Nanobody variants against GrlR

The target was GrlR, a T3SS negative regulator from Rhodopseudomonas.

Target sequence: MTNCLRGFYTAEFETARKKAHGVVMLQDGQIRGGDSSFAYVGSYTQDGARVFGNLRGTRHANADHPDHYSVFGIDPVDVDFDGVASDGYVSIEGSARETPSLSMRALLKRIGD

Starting nanobody, numbered sequentially along the chain: QVQLQESGGGLVQPGSSLRLSCAASGFTFDMYFMHWVRQAPGKGPEWVSIISIFRGITNYATSVKGRFSISRDNPSKTLYLQMNSLRPEDSAVYYCARDAFFDSSSLFGGNFDYRGQGTQVTVSS

The two are predicted to dock like this:
């Protein structure tokens, strides 16, 4: 069966520092999305069920409060990730280039086209 | 049906090494972080270690850090625990367990939803 990633997803992200929730659209190798504080722009490559790529998170909300930092504690942030897609889910792990020792995991769940 | 089958336990002397294996079937192994958990007689379960899927990111309970090494082989759907410098307090039934994925709070030491039947490790003089 074709493992087509194109679609609209909820996203749940976690590092040892904090958890965040957002939404992403995957289409034609491009990632677009965001959460209440960050806009996501990136790209992905799919090889069968395997997925890998990069996502840049850029603040779109006021950063006056210290709790408005990303799950990595920095902004902007560049995240390299690897994942596997199955049954409308994409299971992801990654790290920020700026803090490569801080691991991230994420789950994407397809909710639309 | 999710199945996890541990093996490699045994009776050894203090200071010895053992390598545990866990064969997984009935689910997409490559989508889950995996854990080792152990349980000594009369005690509750103790989390031992976690491993990520692709990047080899690991964490360990303080009691085993520096002595135990978790690894996995995704093509063979197998999880491993290399246990070195074994101590009598390491005696327990060891279980591999599948991470529950986002049902709990921590990337390291998170919740898990399935475990195997376990393999006994006994360290005695």
């Amino acid at each position: 069966m074709t493992n087509c990633l194109r679609g609209f997803y909820t996203a749940e992200f976690e590092t040892a520092r904090k958890k965040a929730h957002g939404v992403v659209m995957l289409q034609d190798g491009q990632i677009r999305g965001g959460d209440s504080s960050f806009a996501y722009v990136g790209s992905y490559t799919q090889d069968g069920a395997r997925v890998f790529g990069n996502l840049r998170g850029t603040r779109h909300a006021n950063a006056d409060h210290p709790d408005h930092y990303s799950v990595f504690g920095i902004d902007p942030v560049d995240v390299d990730f690897d994942g596997v897609a199955s049954d409308g889910y994409v299971s992801i792990e990654g790290s920020a280039r700026e803090t490569p020792s801080l691991s991230m995991r994420a789950l994407l769940k397809r909710i639309g086209d | 049906q999710v199945q996890l089958q541990e093996s490699g336990g045994g009776l050894v002397q203090p200071g010895s090494s053992l390598r545990l294996s866990c064969a997984a079937s009935g689910f997409t192994f490559d989508m889950y972080f995996m854990h080792w958990v152990r349980q000594a007689p009369g005690k509750g379960p103790e989390w031992v270690s976690i491993i990520s899927i692709f990047r080899g990111i690991t964490n360990y309970a303080t009691s085993v850090k520096g002595r135990f090494s978790i690894s996995r082989d995704n093509p063979s759907k197998t999880l491993y625990l290399q246990m070195n410098s074994l101590r009598p307090e390491d005696s327990a039934v060891y279980y591999c367990a599948r991470d529950a994925f986002f049902d709990s709070s921590s990337l390291f030491g998170g919740n898990f939803d399935y475990r195997g039947q376990g393999t006994q490790v006994t360290v005695s003089s």

All structures and binding effects described here were predicted by computation, and none was measured.

Design 1. The swaps F33E in CDR1 and S52N in CDR2 were made together. Binder F33 had rested against target E93 and R105, and S52 had hydrogen bonded to E93. Predicted binding after the swaps was worse than that of the starting nanobody, which remained the incumbent. No reliable pose emerged. An acid beside E93 may have been repelled, although the bulkier asparagine could also have contributed.

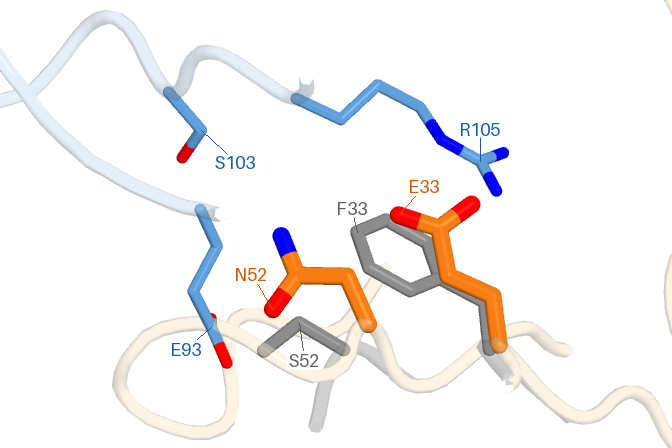
F33E and S52N laid onto the earlier pose near target E93, S103 and R105, with old side chains gray, new ones orange and target residues blue. Only one of the repeated predictions is pictured each time, with dashes for its possible hydrogen bonds; the text goes by what most predictions agree on, which may be fewer bonds.

Design 2. M31Q in CDR1 was paired with S52H. Binder M31 had lain against target V84, S86, Y89 and S91, with a backbone hydrogen bond to S91, while S52 bonded to target E93. With these swaps, the binder was predicted to hold the target less firmly. Its placement was uncertain, but either a polar amide on a partly hydrophobic patch or a ring in the serine's space could have been responsible.

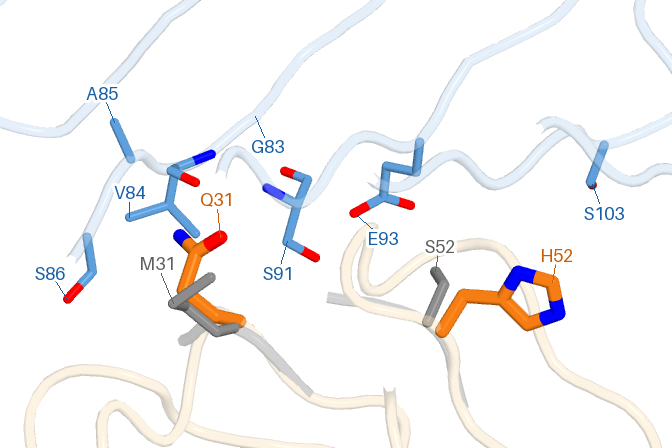
M31Q and S52H laid onto the earlier pose near target V84, S86, S91 and E93.

Design 3. F33I came with R55K in CDR2. Binder F33 had contacted target E93 and R105. Binder R55 had formed a salt bridge with target D82, hydrogen bonded to the D80 backbone, made a backbone hydrogen bond to E93 and leaned on E93 and G94. Owing to the pair, the modelled complex weakened. No dependable pose was found. Lysine kept the charge, so the loss of a flat group, whether guanidinium or phenyl, may have mattered.

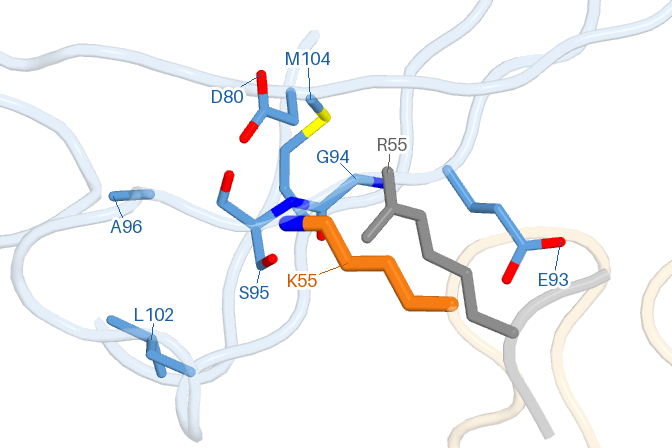
R55K laid onto the earlier pose near target D80, E93, G94 and S95.

Design 4. I53L changed a CDR2 residue whose only contact had been a backbone hydrogen bond to target E93. Predicted binding after I53L was far better than that of the incumbent, and the swap was carried forward. L53 kept that bond and also settled against target S91, I92 and E93. Leucine branches one carbon farther from the backbone than isoleucine, which probably let it fit against this strand.

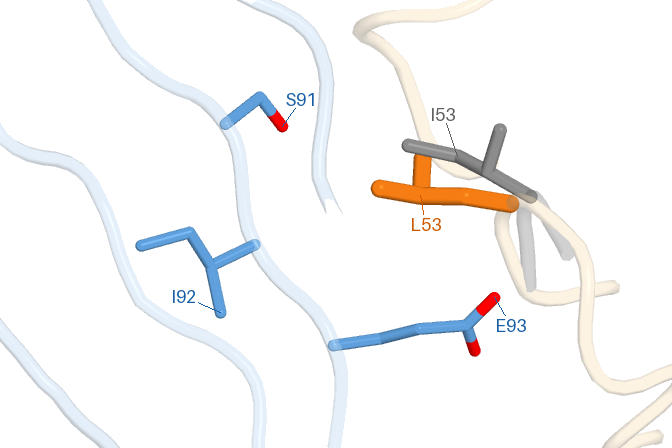
I53L beside target S91, I92 and E93.

Design 5. L53Q was combined with F108L in CDR3. Binder L53 had covered target S91, I92 and E93, and F108 had touched target A16. With both swaps, the modelled binder held the target less firmly. Q53 hydrogen bonded to the side chain and backbone of S91, while L108 made no lasting contact. Elsewhere, binder D30 and F101 gained contact with target V84 and R105, respectively. These additions apparently did not make up for the lost hydrophobic packing.

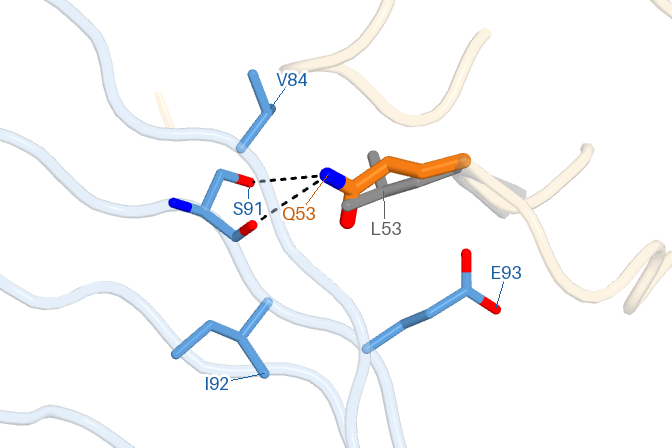
L53Q beside target V84, S91, I92 and E93.

Design 6. D30Y replaced a CDR1 aspartate that had only grazed target V84. Owing to D30Y, the complex was predicted to weaken. The tyrosine made fuller contact with V84, so the contacts did not explain the result.

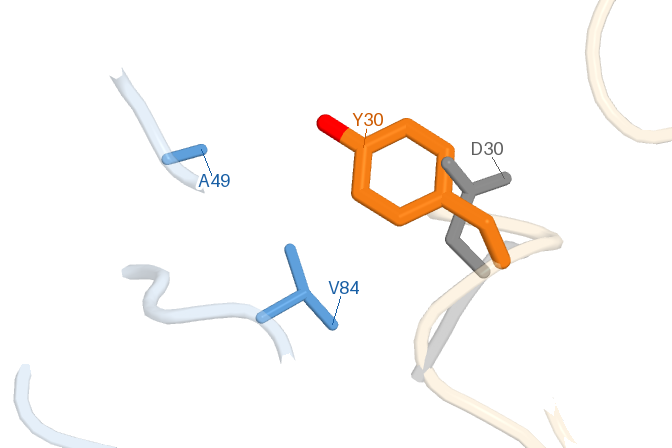
D30Y beside target A49 and V84.

Design 7. M31N was made with F54H in CDR2. Binder M31 had occupied the patch around target V84 and Y89, and F54 had lain across target R50, D82, G83, V84 and E93. Computed binding after these swaps was far worse than that of the incumbent. The binder could not be placed reliably. Making both side chains more polar probably undermined the packing around V84, though their effects could not be separated.

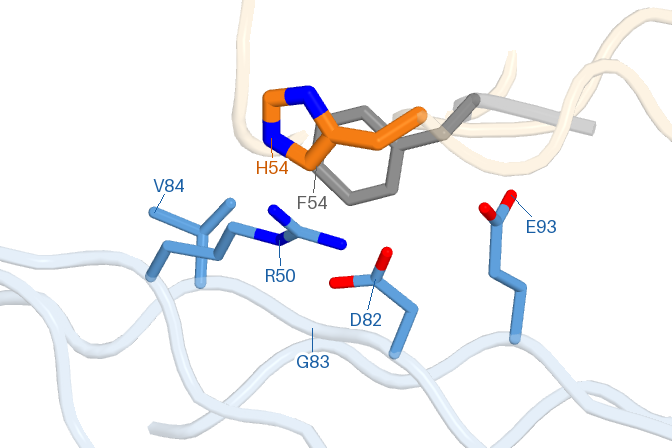
F54H beside target R50, D82, G83, V84 and E93.

Design 8. S52E alone replaced the serine that had hydrogen bonded to target E93. With S52E, the binder was expected to hold the target far less firmly. There was no trustworthy pose to inspect. The likely cause was that a small hydrogen bond donor had become a longer acid facing another acid.

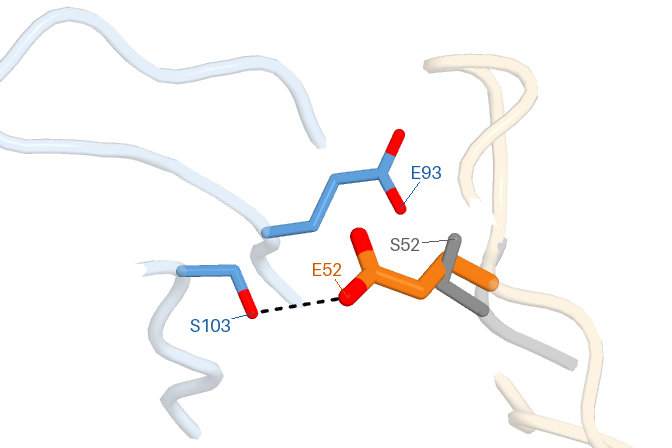
S52E beside target E93 and S103.

Design 9. M31F was paired with L107Y in CDR3. Binder M31 had touched target V84, S86, Y89 and S91, and binder L107 had touched target S103 and R105. Owing to the pair, the modelled complex strengthened, and this design became the incumbent. F31 kept the methionine's contacts and added target V90 and the target's own L107, while binder Y107 lay against target E14 and R105. The phenyl ring may have filled its patch more completely, but either swap could have supplied the gain.

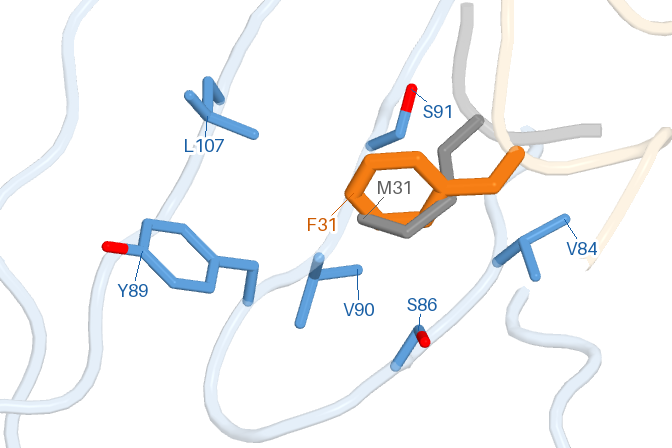
M31F beside target V84, S86, Y89, V90, S91 and L107.

Design 10. F33Y and L53F enlarged two binder side chains. F33 had contacted target E93 and R105, and L53 the target strand from S91 to E93. Predicted binding after the swaps was worse than that of the incumbent. Y33 added a hydrogen bond to E93. F53 spread onto target G83 and V84 but lacked the backbone bond to E93, and binder F54 lost contact with G83. The larger ring may have crowded its neighbor, though a cost from Y33 was also possible.

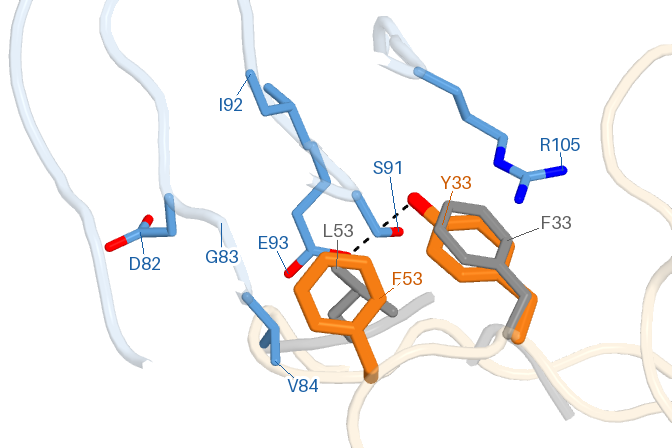
L53F and F33Y beside target G83, V84, S91, I92, E93 and R105.

Design 11. F31N and Y107K replaced two aromatic binder residues. F31 had covered the patch around target V84, Y89 and V90, and Y107 had touched target E14 and R105. With these swaps, the binder was predicted to hold the target far less firmly. No clear pose resulted. Asparagine was probably too small and polar for the patch, and lysine may have been repelled by R105.

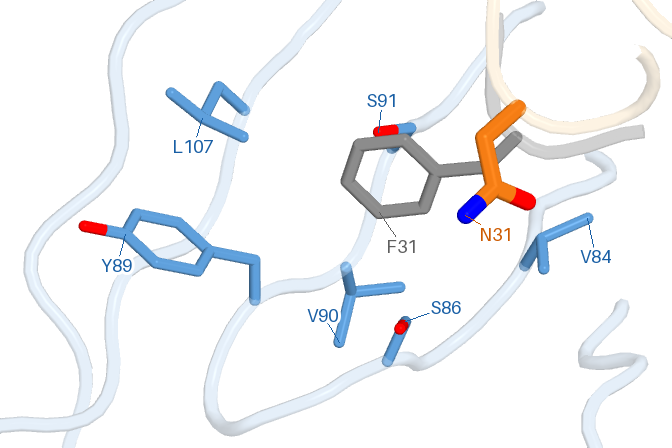
F31N beside target V84, S86, Y89, V90, S91 and L107.

Design 12. F108Y added a hydroxyl to a CDR3 residue that had no consistent target contact in the incumbent. After F108Y, the modelled complex stayed about as stable as before, and the swap was not kept. Y108 found no regular partner either, which probably explained the indifference.

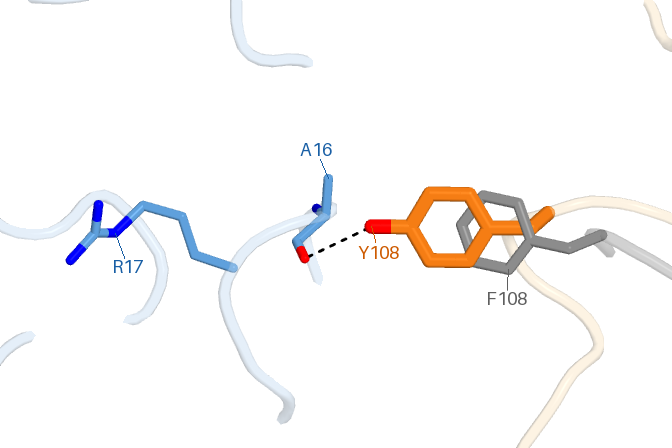
F108Y with target A16 and R17.

Design 13. F31R came with F54S. Binder F31 had covered the target patch from V84 to S91, and F54 had rested on target R50, D82, G83 and V84. Predicted binding after the pair was far worse than that of the incumbent. The binder's position was left unresolved. Exchanging both rings for a charged chain and a small polar one probably stripped much of the hydrophobic surface from the interface.

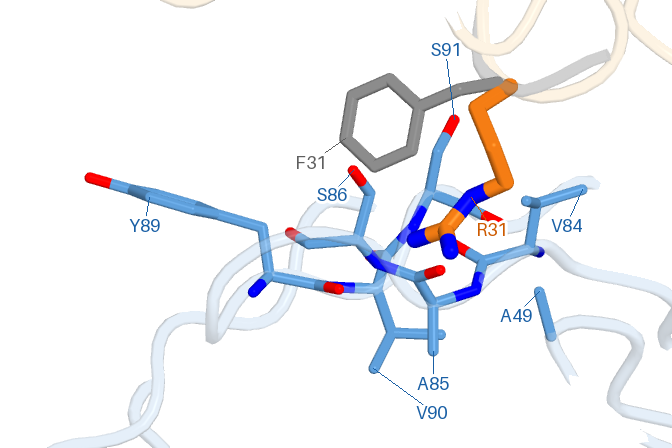
F31R laid onto the earlier pose near target V84, S86, Y89, V90 and S91.

Design 14. L53R was combined with F101Y in CDR3. Binder L53 had contacted target S91, I92 and E93, and F101 had contacted target S91, R105 and L107. With both swaps, the modelled binder held the target far less firmly. No convincing pose was obtained. Arginine may have been too long and too costly to bury, even near E93, and the added hydroxyl may have lacked room.

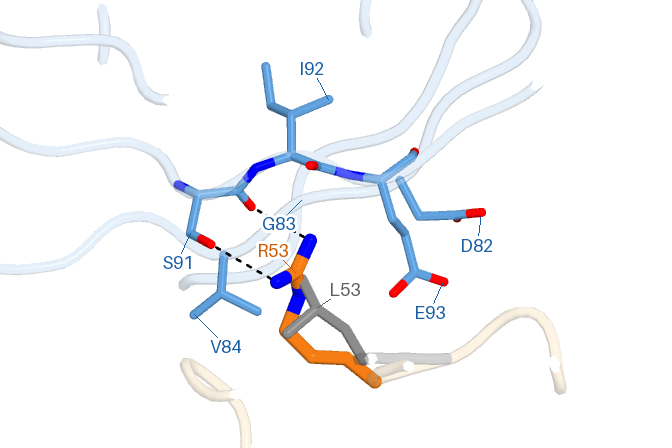
L53R beside target V84, S91, I92 and E93.

Design 15. R55W replaced the arginine that had formed a salt bridge with target D82 and contacted target D80, E93, G94 and S95. Owing to R55W, the complex was predicted to strengthen, and the swap joined the incumbent. W55 lay across D80, F81, D82, E93 and G94 of the target, hydrogen bonded to D82 and kept the backbone bond to E93. Binder F102 gained contact with target K19, while L53 stopped packing against E93. The broad indole, with its NH donor, apparently more than repaid the lost salt bridge.

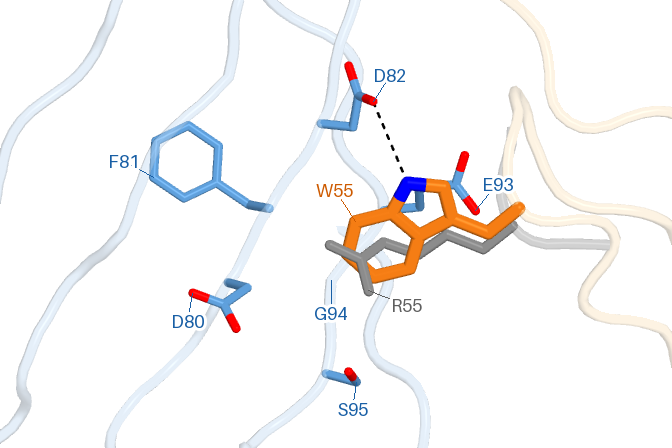
R55W beside target D80, F81, D82, E93, G94 and S95.

Design 16. S52E was made in the W55 background, where binder S52 still hydrogen bonded to target E93. Computed binding after S52E was far worse than that of the incumbent. E52 hydrogen bonded to target S103 but pressed its negative charge close to E93, and W55 lost its hydrogen bond to target D82. Repulsion probably outweighed the new bond and the contacts gained by binder L53, F54 and Y107, consistent with design 8.

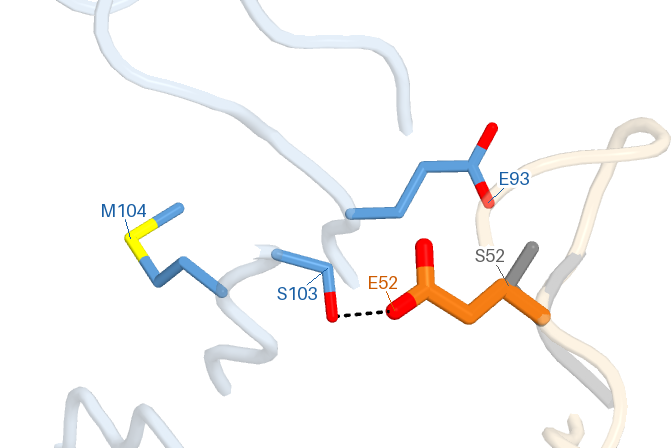
S52E beside target E93, S103 and M104.

Design 17. F31Y added a hydroxyl to the ring that had touched target V84, S86, Y89, V90 and S91. With F31Y, the binder was predicted to hold the target less firmly. Y31 no longer reached V90, and binder L53 lost its contact with S91. Accommodating the hydroxyl may have shifted the ring and loosened the adjacent packing.

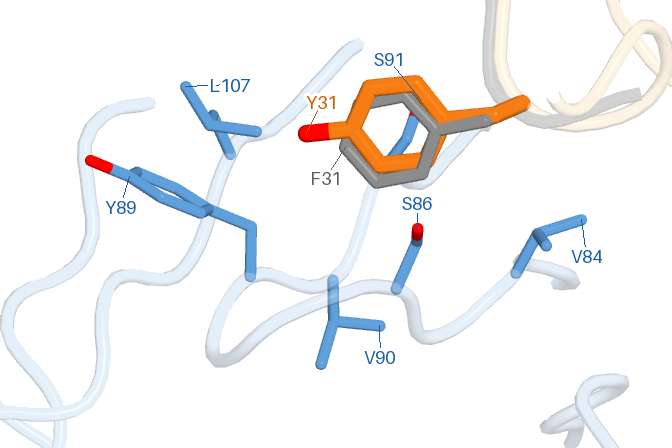
F31Y beside target V84, S86, Y89, V90 and S91.

Design 18. F33D replaced the CDR1 ring that had rested on target E93 and R105. Owing to F33D, the modelled complex weakened greatly. The binder had no well-defined pose. Aspartate probably both gave up the ring's packing and brought an unfavorable charge toward E93, which the nearby R105 did not offset.

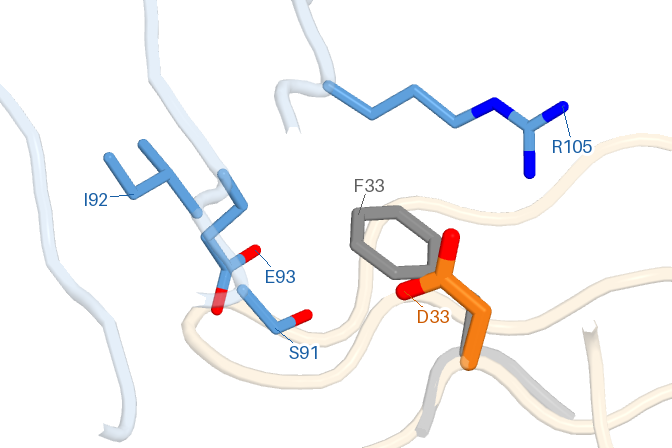
F33D laid onto the earlier pose near target S91, I92, E93 and R105.

Design 15 was the best overall, carrying M31F, I53L, R55W and L107Y. Its predicted binding was far better than that of the starting nanobody, and its interface was modelled with moderate confidence.

Final sequence: QVQLQESGGGLVQPGSSLRLSCAASGFTFDFYFMHWVRQAPGKGPEWVSIISLFWGITNYATSVKGRFSISRDNPSKTLYLQMNSLRPEDSAVYYCARDAFFDSSSYFGGNFDYRGQGTQVTVSS

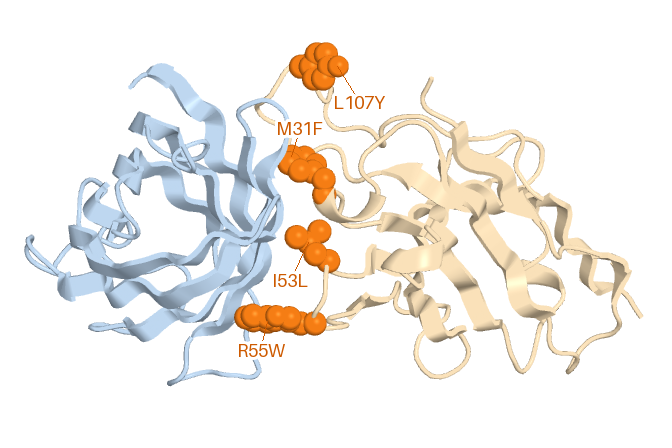
The whole final complex, with the target pale blue, the binder pale orange and side chains that differ from the start as orange spheres.

The predictions favored a binder that covered the target's strands from D80 to G94 with well-fitted hydrophobic side chains from CDR1 and CDR2. Single swaps supported leucine over isoleucine at binder position 53, tryptophan over arginine at 55 and phenylalanine over tyrosine at 31. The best design also kept phenylalanines at 33 and 54 and a small hydrogen bond donor, S52, facing target E93. In CDR3, D99 paired with target R105, while F101 and F102 lay around target L107, although none of these was changed alone. Binder Y107 was not among the final contacts, and position 108 accepted phenylalanine or tyrosine.

The clearest thing to avoid, according to the predictions, was an acid at binder position 33 or 52, next to target E93. Tyrosine at 30 was also disfavored. Paired swaps gave less direct evidence against polar or charged residues at 31, 53 and 54, and against a phenyl ring at 53. Extra contacts or hydrogen bonds alone did not ensure better predicted binding, which favored close hydrophobic packing with no negative charge beside E93.